# Mutating a nanobody against a Lasiosphaeriaceae oxidoreductase-like protein

Target, an oxidoreductase-like protein from Lasiosphaeriaceae (possibly one domain): MGLLGFFGQSEADKRATEIRTGTVAPKRAERQRCWEARDGFFACLDAHEIIDPVKDEKAAGRACAKENVKFEQDCAREWVTYFKKWRVQDIRKRARLEALQAQGATKMDVNSDFAARR

Starting nanobody, numbered sequentially along the chain: QVQLVESGGGLVQAGDSLTLSCAASGRTSSIAAMGWFRQHPGKEREFVASIVPAANITYYADSVKGRFTISRDDVKNMVYLQMNSLKPEDTAVYYCAATLDIDEAPLEDGDYYWGQGTQVTVSS

Here is the predicted structure of the unmutated complex.
């Protein structure tokens, strides 16, 4: 291992710590690693039908520990907390939207029947 | 649509303090993050500070850490940049920026809505 490579690794380790602690704004590549780790964890949760990894921490830990460790390593702590909350809100929002669309389609069919009967 | 209007710029002396304000209007409930950039003459815009309220985090460029503080008033839809211990090197046009997309936070290097800018000139 060359001397320049050794110094470069030490600076990379310092940078990674600064990102995890929220001390510096991450560049695009660093954000992409965080987003990819988030998506990997969420895909694992989806595969095990776990919606809320905080509420169901034991189930998430049994099924998706490796993915959560990578997510927590690649993202600032505040971002990890935020995205776990966001997941729950996003799933609920999509479920409400689907319910409203189904209600709208059912309401339209009933209205059409009533108009035809006169 | 989000509209941003900066204010508070001006001419000050080195060592002085100045507060910039940014008023947001339009789809303000959809704003995921806000921040400040600055542009020195003949240079590209550079990141200064950002605030992401939902994640409860603020970021600063190294050149302004300890001197500048970003804050937000959710009721007024305002973002502020408190600039202390100003230096001639802080002379620039300061732009307020916002994004509706959380994946473009923390505003360091992405596409944003921009204000018109406010000039800050720091003389020695």
């Amino acid at each position: 291992m060359g001397l320049l490579g050794f110094f470069g690794q030490s600076e990379a380790d310092k940078r990674a710590t600064e990102i995890r602690t929220g001390t510096v704004a991450p560049k695009r590549a660093e954000r992409q690693r965080c987003w990819e780790a988030r998506d990997g964890f969420f895909a694992c949760l989806d595969a095990h039908e776990i919606i809320d990894p905080v509420k169901d921490e034991k189930a998430a830990g049994r099924a998706c520990a490796k993915e959560n460790v990578k997510f927590e390593q690649d993202c600032a702590r505040e971002w990890v907390t935020y995205f776990k909350k966001w997941r729950v809100q996003d799933i609920r929002k999509r479920a409400r939207l689907e319910a409203l669309q189904a209600q709208g389609a059912t309401k339209m069919d009933v209205n059409s029947d009533f108009a035809a009967r006169r | 649509q989000v509209q941003l209007v900066e204010s508070g710029g001006g001419l000050v002396q080195a060592g002085d303090s100045l507060t910039l304000s940014c008023a947001a209007s339009g789809r303000t409930s959809s704003i995921a993050a806000m921040g400040w950039f600055r542009q020195h003459p003949g240079k590209e815009r550079e990141f200064v500070a950002s605030i992401v309220p939902a994640a409860n985090i603020t970021y600063y460029a190294d050149s302004v850490k300890g001197r500048f503080t970003i804050s937000r008033d959710d009721v007024k839809n305002m973002v502020y940049l408190q600039m202390n211990s100003l230096k001639p090197e802080d002379t620039a046009v300061y732009y307020c920026a916002a994004t509706l997309d959380i994946d473009e936070a923390p505003l360091e290097d992405g596409d944003y809505y921009w204000g018109q800018g406010t000039q800050v000139t720091v003389s020695s």

Every structure and binding outcome here comes from prediction rather than measurement.

## Round 1

Problem: What does p.Asp103Trp do in the binder's CDR3 loop?

Solution: Predicted binding is about level, so the baseline stays. Both residues lie against target Trp35. Tryptophan gives up the salt bridge to target Arg38, and the backbone hydrogen bond switches from target Trp35 to Arg31.

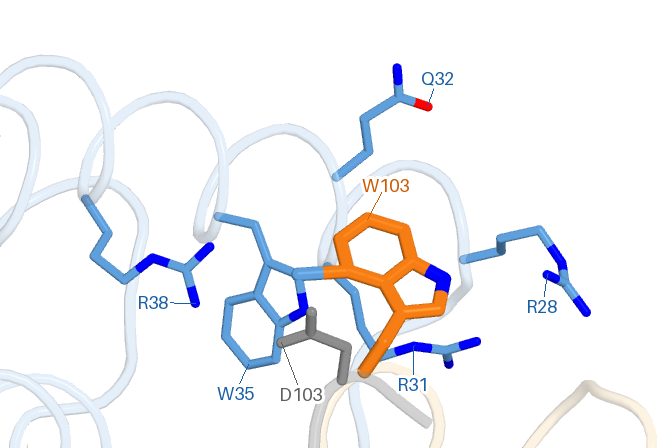
p.Asp103Trp (old side chain gray, new orange) with target Arg31, Trp35 and Arg38 (blue). Only one of the repeated predictions is pictured each time, with dashes for its possible hydrogen bonds; the text counts only contacts that most of the models share.

## Round 2

Problem: How does p.Tyr59Phe + p.Asp103Leu, spanning CDR2 and CDR3, fare?

Solution: It comes out far behind in the prediction, with no reliable placement. Binder Tyr59 had rested on target loop residues Gly22, Val24, Ala25 and Pro26 and hydrogen-bonded to target Trp79. Phenylalanine lacks its hydroxyl, and leucine cannot form Asp103's salt bridge. Either loss could matter.

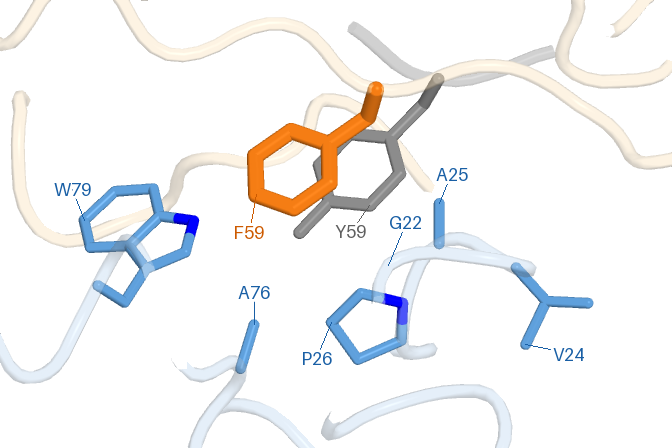
p.Tyr59Phe with target Gly22, Val24, Ala25, Pro26 and Trp79.

## Round 3

Problem: What follows from p.Ala55Val + p.Asp103Trp, in CDR2 and CDR3?

Solution: The modelled interface improves, and both mutations enter the baseline. Valine keeps alanine's contacts with target helix residues Trp79 and Tyr82 and adds Glu78. Binder Trp103 touches target Gln32 and Trp35. Since tryptophan alone made little difference, valine's extra nonpolar surface probably supplies the gain.

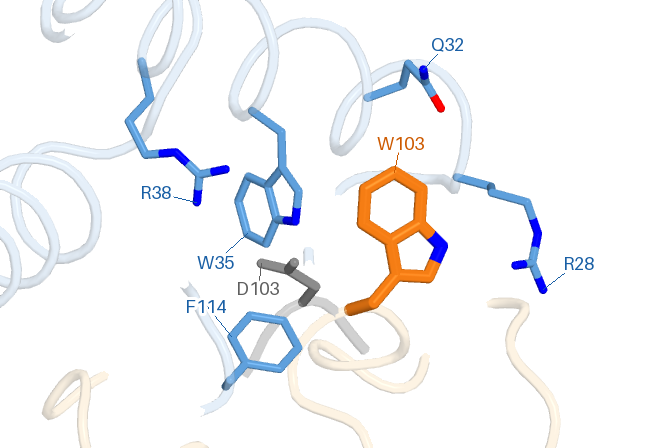
p.Asp103Trp with target Gln32, Trp35 and Arg38.

## Round 4

Problem: How does p.Val55Leu in CDR2 compare?

Solution: It is predicted to bind much more weakly. Leucine retains target Trp79 and Tyr82 but loses Glu78, and binder Val52 leaves target Trp79. The longer side chain may fit poorly against this helix.

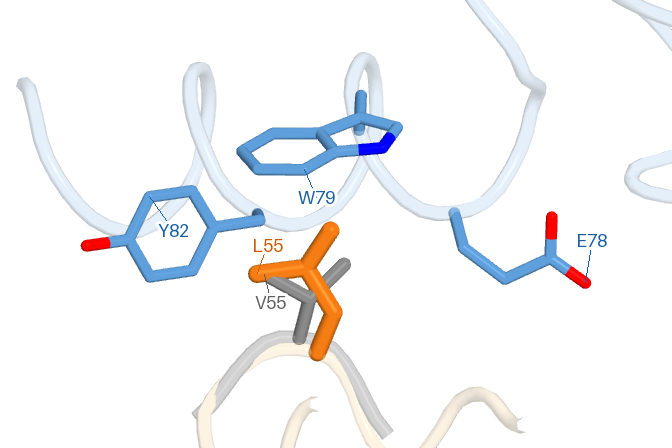
p.Val55Leu with target Glu78, Trp79 and Tyr82.

## Round 5

Problem: What happens when p.Glu108Asp shortens a CDR3 side chain?

Solution: The variant comes out ahead in the prediction and becomes the baseline. The salt bridge moves from target Lys27 to Arg31 as the binder repositions. Binder Trp103 gains target Phe83 and binder Leu107 gains target Pro26, while other contacts lapse, including binder Glu104's bridge to Arg31. The benefit may lie in the whole rearrangement.

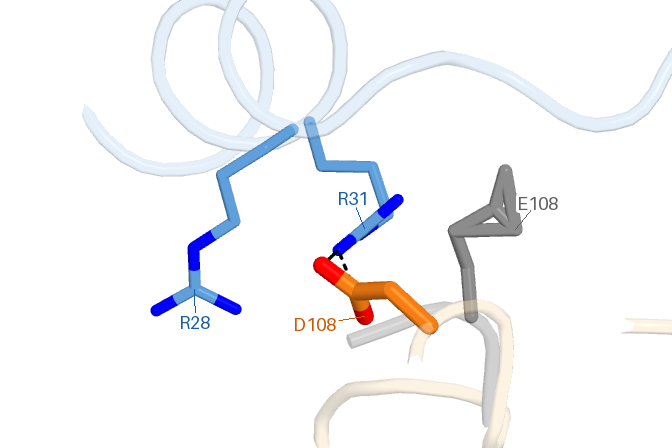
p.Glu108Asp with target Arg28 and Arg31, the old binder overlaid on the new pose.

## Round 6

Problem: What is the effect of p.Ala54Leu + p.Leu107Glu, in CDR2 and CDR3?

Solution: The modelled interface deteriorates sharply, leaving the binder's position uncertain. Binder Ala54 had touched target Tyr82, and binder Leu107 target Ala25, Pro26 and Arg31. A charge may suit that partly nonpolar patch poorly, though added bulk at 54 could also contribute.

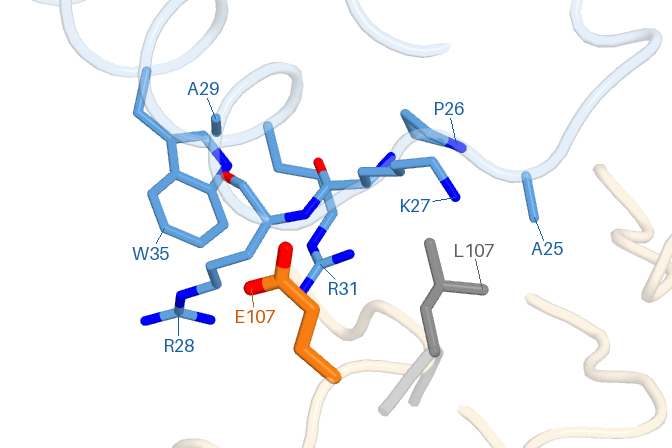
p.Leu107Glu overlaid on the earlier pose, with target Ala25, Pro26 and Arg31.

## Round 7

Problem: Where does p.Ala54Met + p.Tyr59Asn, both in CDR2, land?

Solution: Far behind in the prediction, without a dependable pose. Asparagine cannot reproduce tyrosine's broad surface against the target loop, and methionine enlarges a residue that sat beside target Tyr82. Their effects cannot be separated.

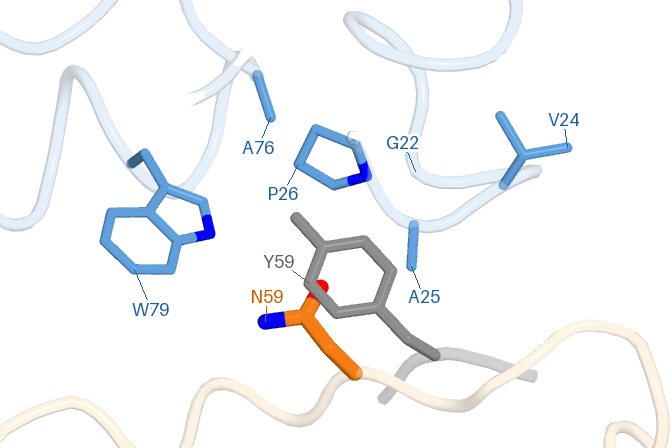
p.Tyr59Asn with target Val24, Ala25, Pro26 and Trp79.

## Round 8

Problem: What about the CDR2 pair p.Asn56Tyr + p.Tyr59Gln?

Solution: Much weaker binding is predicted, and no trustworthy arrangement emerges. Binder Asn56 only grazed target Glu78, whereas binder Tyr59 linked the target loop to Trp79. Losing that ring is a plausible cause, but the new tyrosine might also interfere.

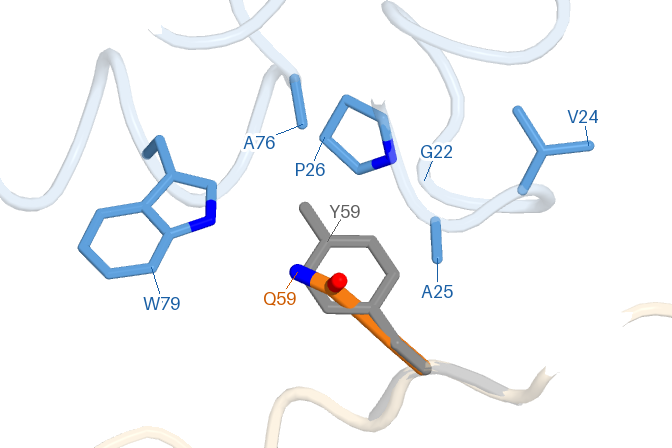
p.Tyr59Gln overlaid on the earlier pose, with target Val24, Pro26 and Trp79.

## Round 9

Problem: How does p.Tyr59Trp + p.Leu107Asn, in CDR2 and CDR3, perform?

Solution: The modelled interface deteriorates greatly, and the new contacts cannot be assigned. Tryptophan stays aromatic but is larger and lacks tyrosine's hydroxyl. Asparagine removes the nonpolar side chain that met target Ala25 and Pro26. Either could be responsible.

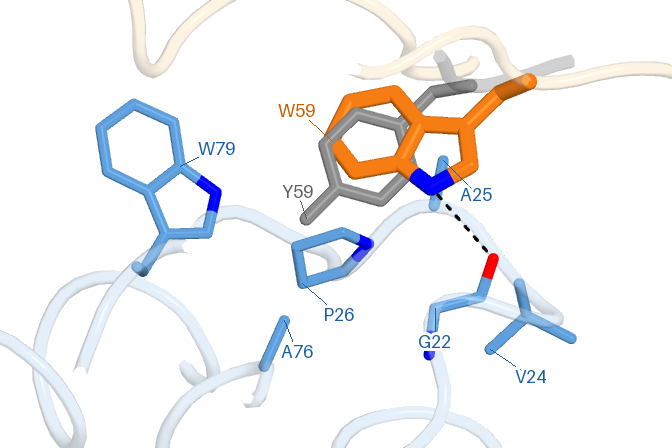
p.Tyr59Trp with target Ala25, Pro26 and Trp79.

## Round 10

Problem: What does one extra carbon, p.Val55Ile, do in CDR2?

Solution: The design is predicted to bind more weakly. Like valine, isoleucine touches target Glu78, Trp79 and Tyr82, but binder Ala54 loses Tyr82 and binder Ile57 loses Glu78. The larger residue seems to keep its contacts at its neighbours' expense.

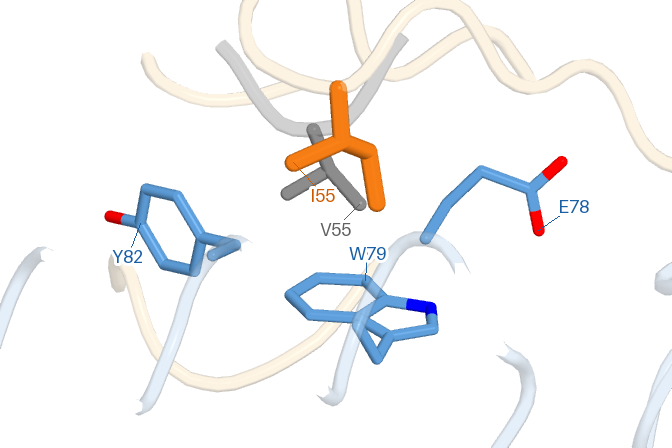
p.Val55Ile with target Glu78, Trp79 and Tyr82.

## Round 11

Problem: How does a polar residue in CDR2, p.Ile57Asn, fare?

Solution: It falls far behind in the prediction. Isoleucine's packing against target Glu78 and Trp79 gives way to hydrogen bonds with Glu78 and the backbone of target Gly22. The binder moves, and its Tyr59 and Leu107 lose target Pro26. The new bonds apparently cannot repay the lost packing, perhaps because polar groups must first shed water.

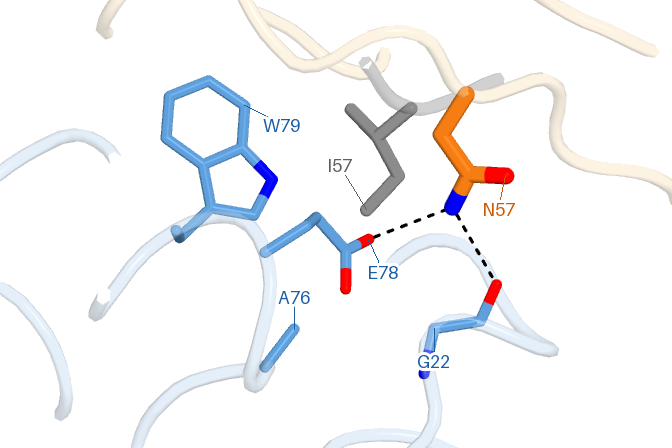
p.Ile57Asn with target Gly22, Glu78 and Trp79.

## Round 12

Problem: What comes of p.Ile102His in CDR3?

Solution: The prediction is essentially unchanged, and the baseline keeps isoleucine. Both residues make a backbone hydrogen bond to target Tyr82 and lean on target Trp86. Histidine's added packing against Tyr82 brings no evident benefit.

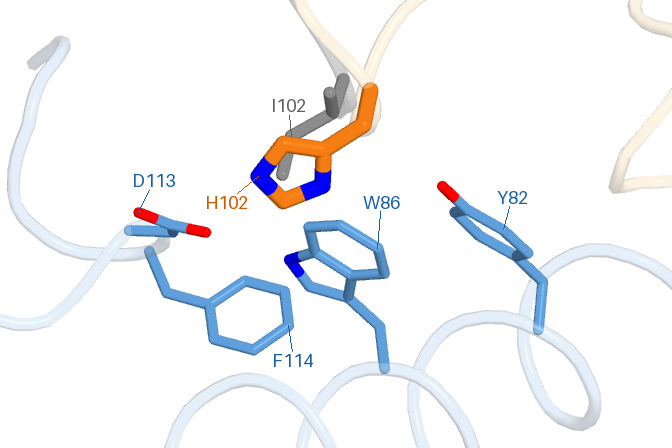
p.Ile102His with target Tyr82 and Trp86.

## Round 13

Problem: How does a flexible CDR2 side chain, p.Val55Met, compare?

Solution: Predicted binding is far weaker. As with leucine, target Trp79 and Tyr82 remain in contact, Glu78 is lost, and binder Val52 parts from Trp79. This suggests that the site prefers a compact residue even to a flexible longer one.

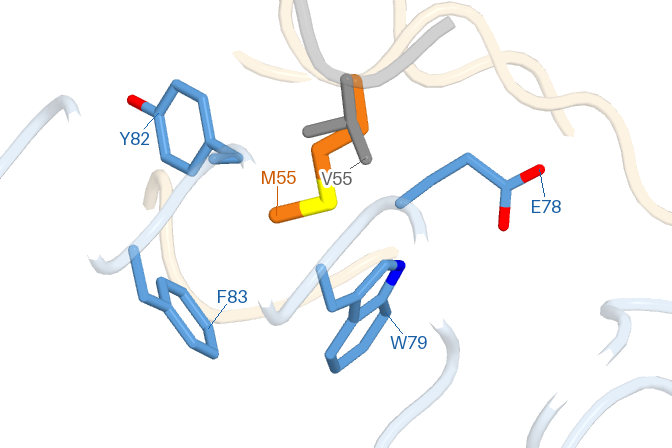
p.Val55Met with target Glu78, Trp79 and Tyr82.

## Round 14

Problem: What results from p.Tyr59Pro + p.Glu104Leu, in CDR2 and CDR3?

Solution: The modelled interface deteriorates severely, with no credible binding position. Proline removes tyrosine's aromatic ring and hydroxyl and constrains the backbone. Binder Glu104 had touched target Trp35 and formed a salt bridge with target Arg28, a bond leucine cannot make. Neither mutation can be singled out.

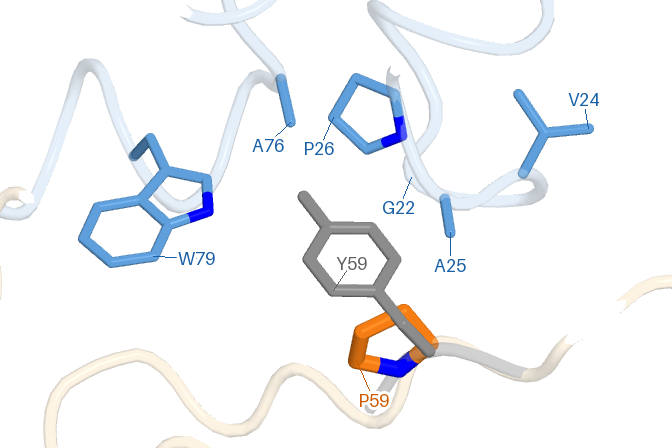
p.Tyr59Pro overlaid on the earlier pose, with target Val24, Pro26 and Trp79.

## Round 15

Problem: What does p.Trp103Asp + p.Pro106Gly do within CDR3?

Solution: The pair is predicted to bind more tightly and joins the baseline. Binder Trp103 had touched target Phe83, Trp86 and Arg117; in a shifted pose, the restored aspartate meets target Trp35. Proline had no stable contact, and glycine only brushes target Ala25, Pro26 and Arg31.

Nearby, binder Ala105 gains a backbone hydrogen bond to target Arg31, and binder Leu107 reaches target Arg28. Binder Asp108 trades its Arg31 salt bridge for a backbone hydrogen bond with target Pro26. Glycine's flexibility may let the loop settle, but neither mutation is tested alone on this baseline.

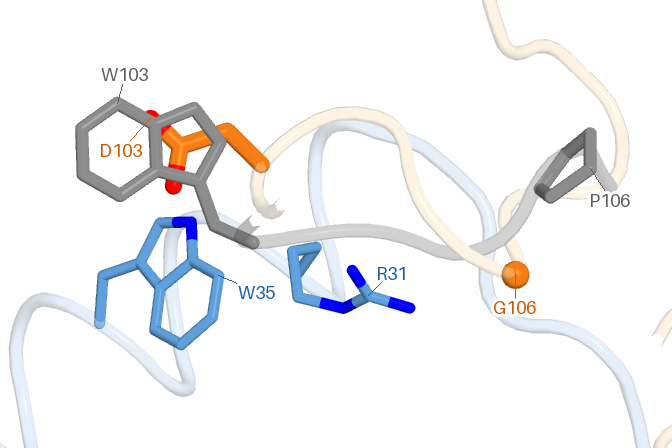
p.Trp103Asp + p.Pro106Gly with target Arg31 and Trp35, the old binder overlaid on the new pose.

## Round 16

Problem: How does p.Ala54Leu + p.Asp103Glu, in CDR2 and CDR3, turn out?

Solution: It comes out behind in the prediction. Leucine rests against target Tyr82, which alanine only skimmed, and glutamate keeps target Trp35 while adding a salt bridge to Arg38. However, binder Leu107 and Asp108 lose their contacts with target Pro26, which may outweigh those gains.

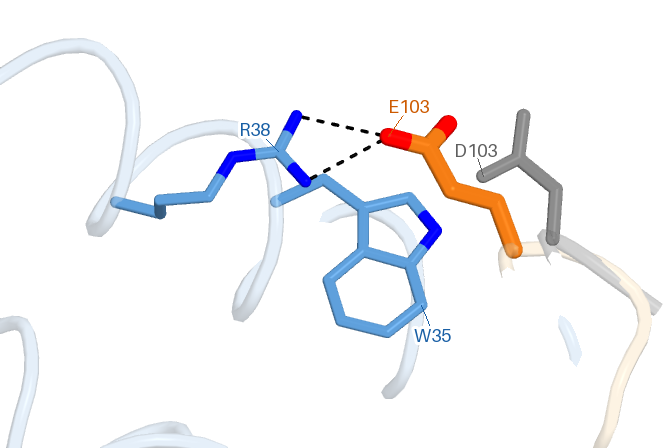
p.Asp103Glu with target Trp35 and Arg38.

## What the target wants

The best design is that of round 15, carrying p.Ala55Val + p.Pro106Gly + p.Glu108Asp. Its interface is confidently modelled, and it is predicted to bind far more tightly than the start.

Final sequence: QVQLVESGGGLVQAGDSLTLSCAASGRTSSIAAMGWFRQHPGKEREFVASIVPAVNITYYADSVKGRFTISRDDVKNMVYLQMNSLKPEDTAVYYCAATLDIDEAGLDDGDYYWGQGTQVTVSS

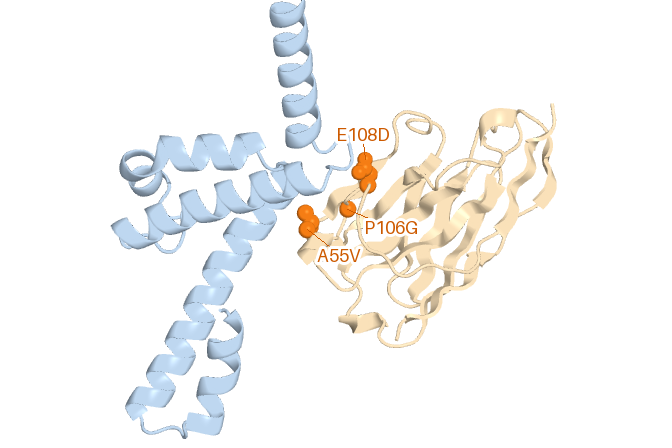
The final complex, target pale blue and binder pale orange, with side chains that differ from the start as orange spheres.

In CDR2, the predictions favor closely fitted nonpolar residues, binder Val52, Val55 and Ile57, against the target helix bearing Glu78, Trp79 and Tyr82. They also favor keeping binder Tyr59 between the target's Gly22–Pro26 loop and Trp79: every variant replacing it falls far behind, although each carries a second mutation.

In CDR3, they favor nonpolar Leu107 against target Pro26, acidic Glu104 and Asp108 facing target Arg28 and Lys27, and Gly106 together with Asp103. Binder positions 102 and 103 tolerate some variation.

The predictions argue against residues larger than valine at 55, polar asparagine at 57 and, less certainly, bulk at 54 or polarity at 107. A new hydrogen bond or salt bridge is not expected to help if the surrounding fit suffers.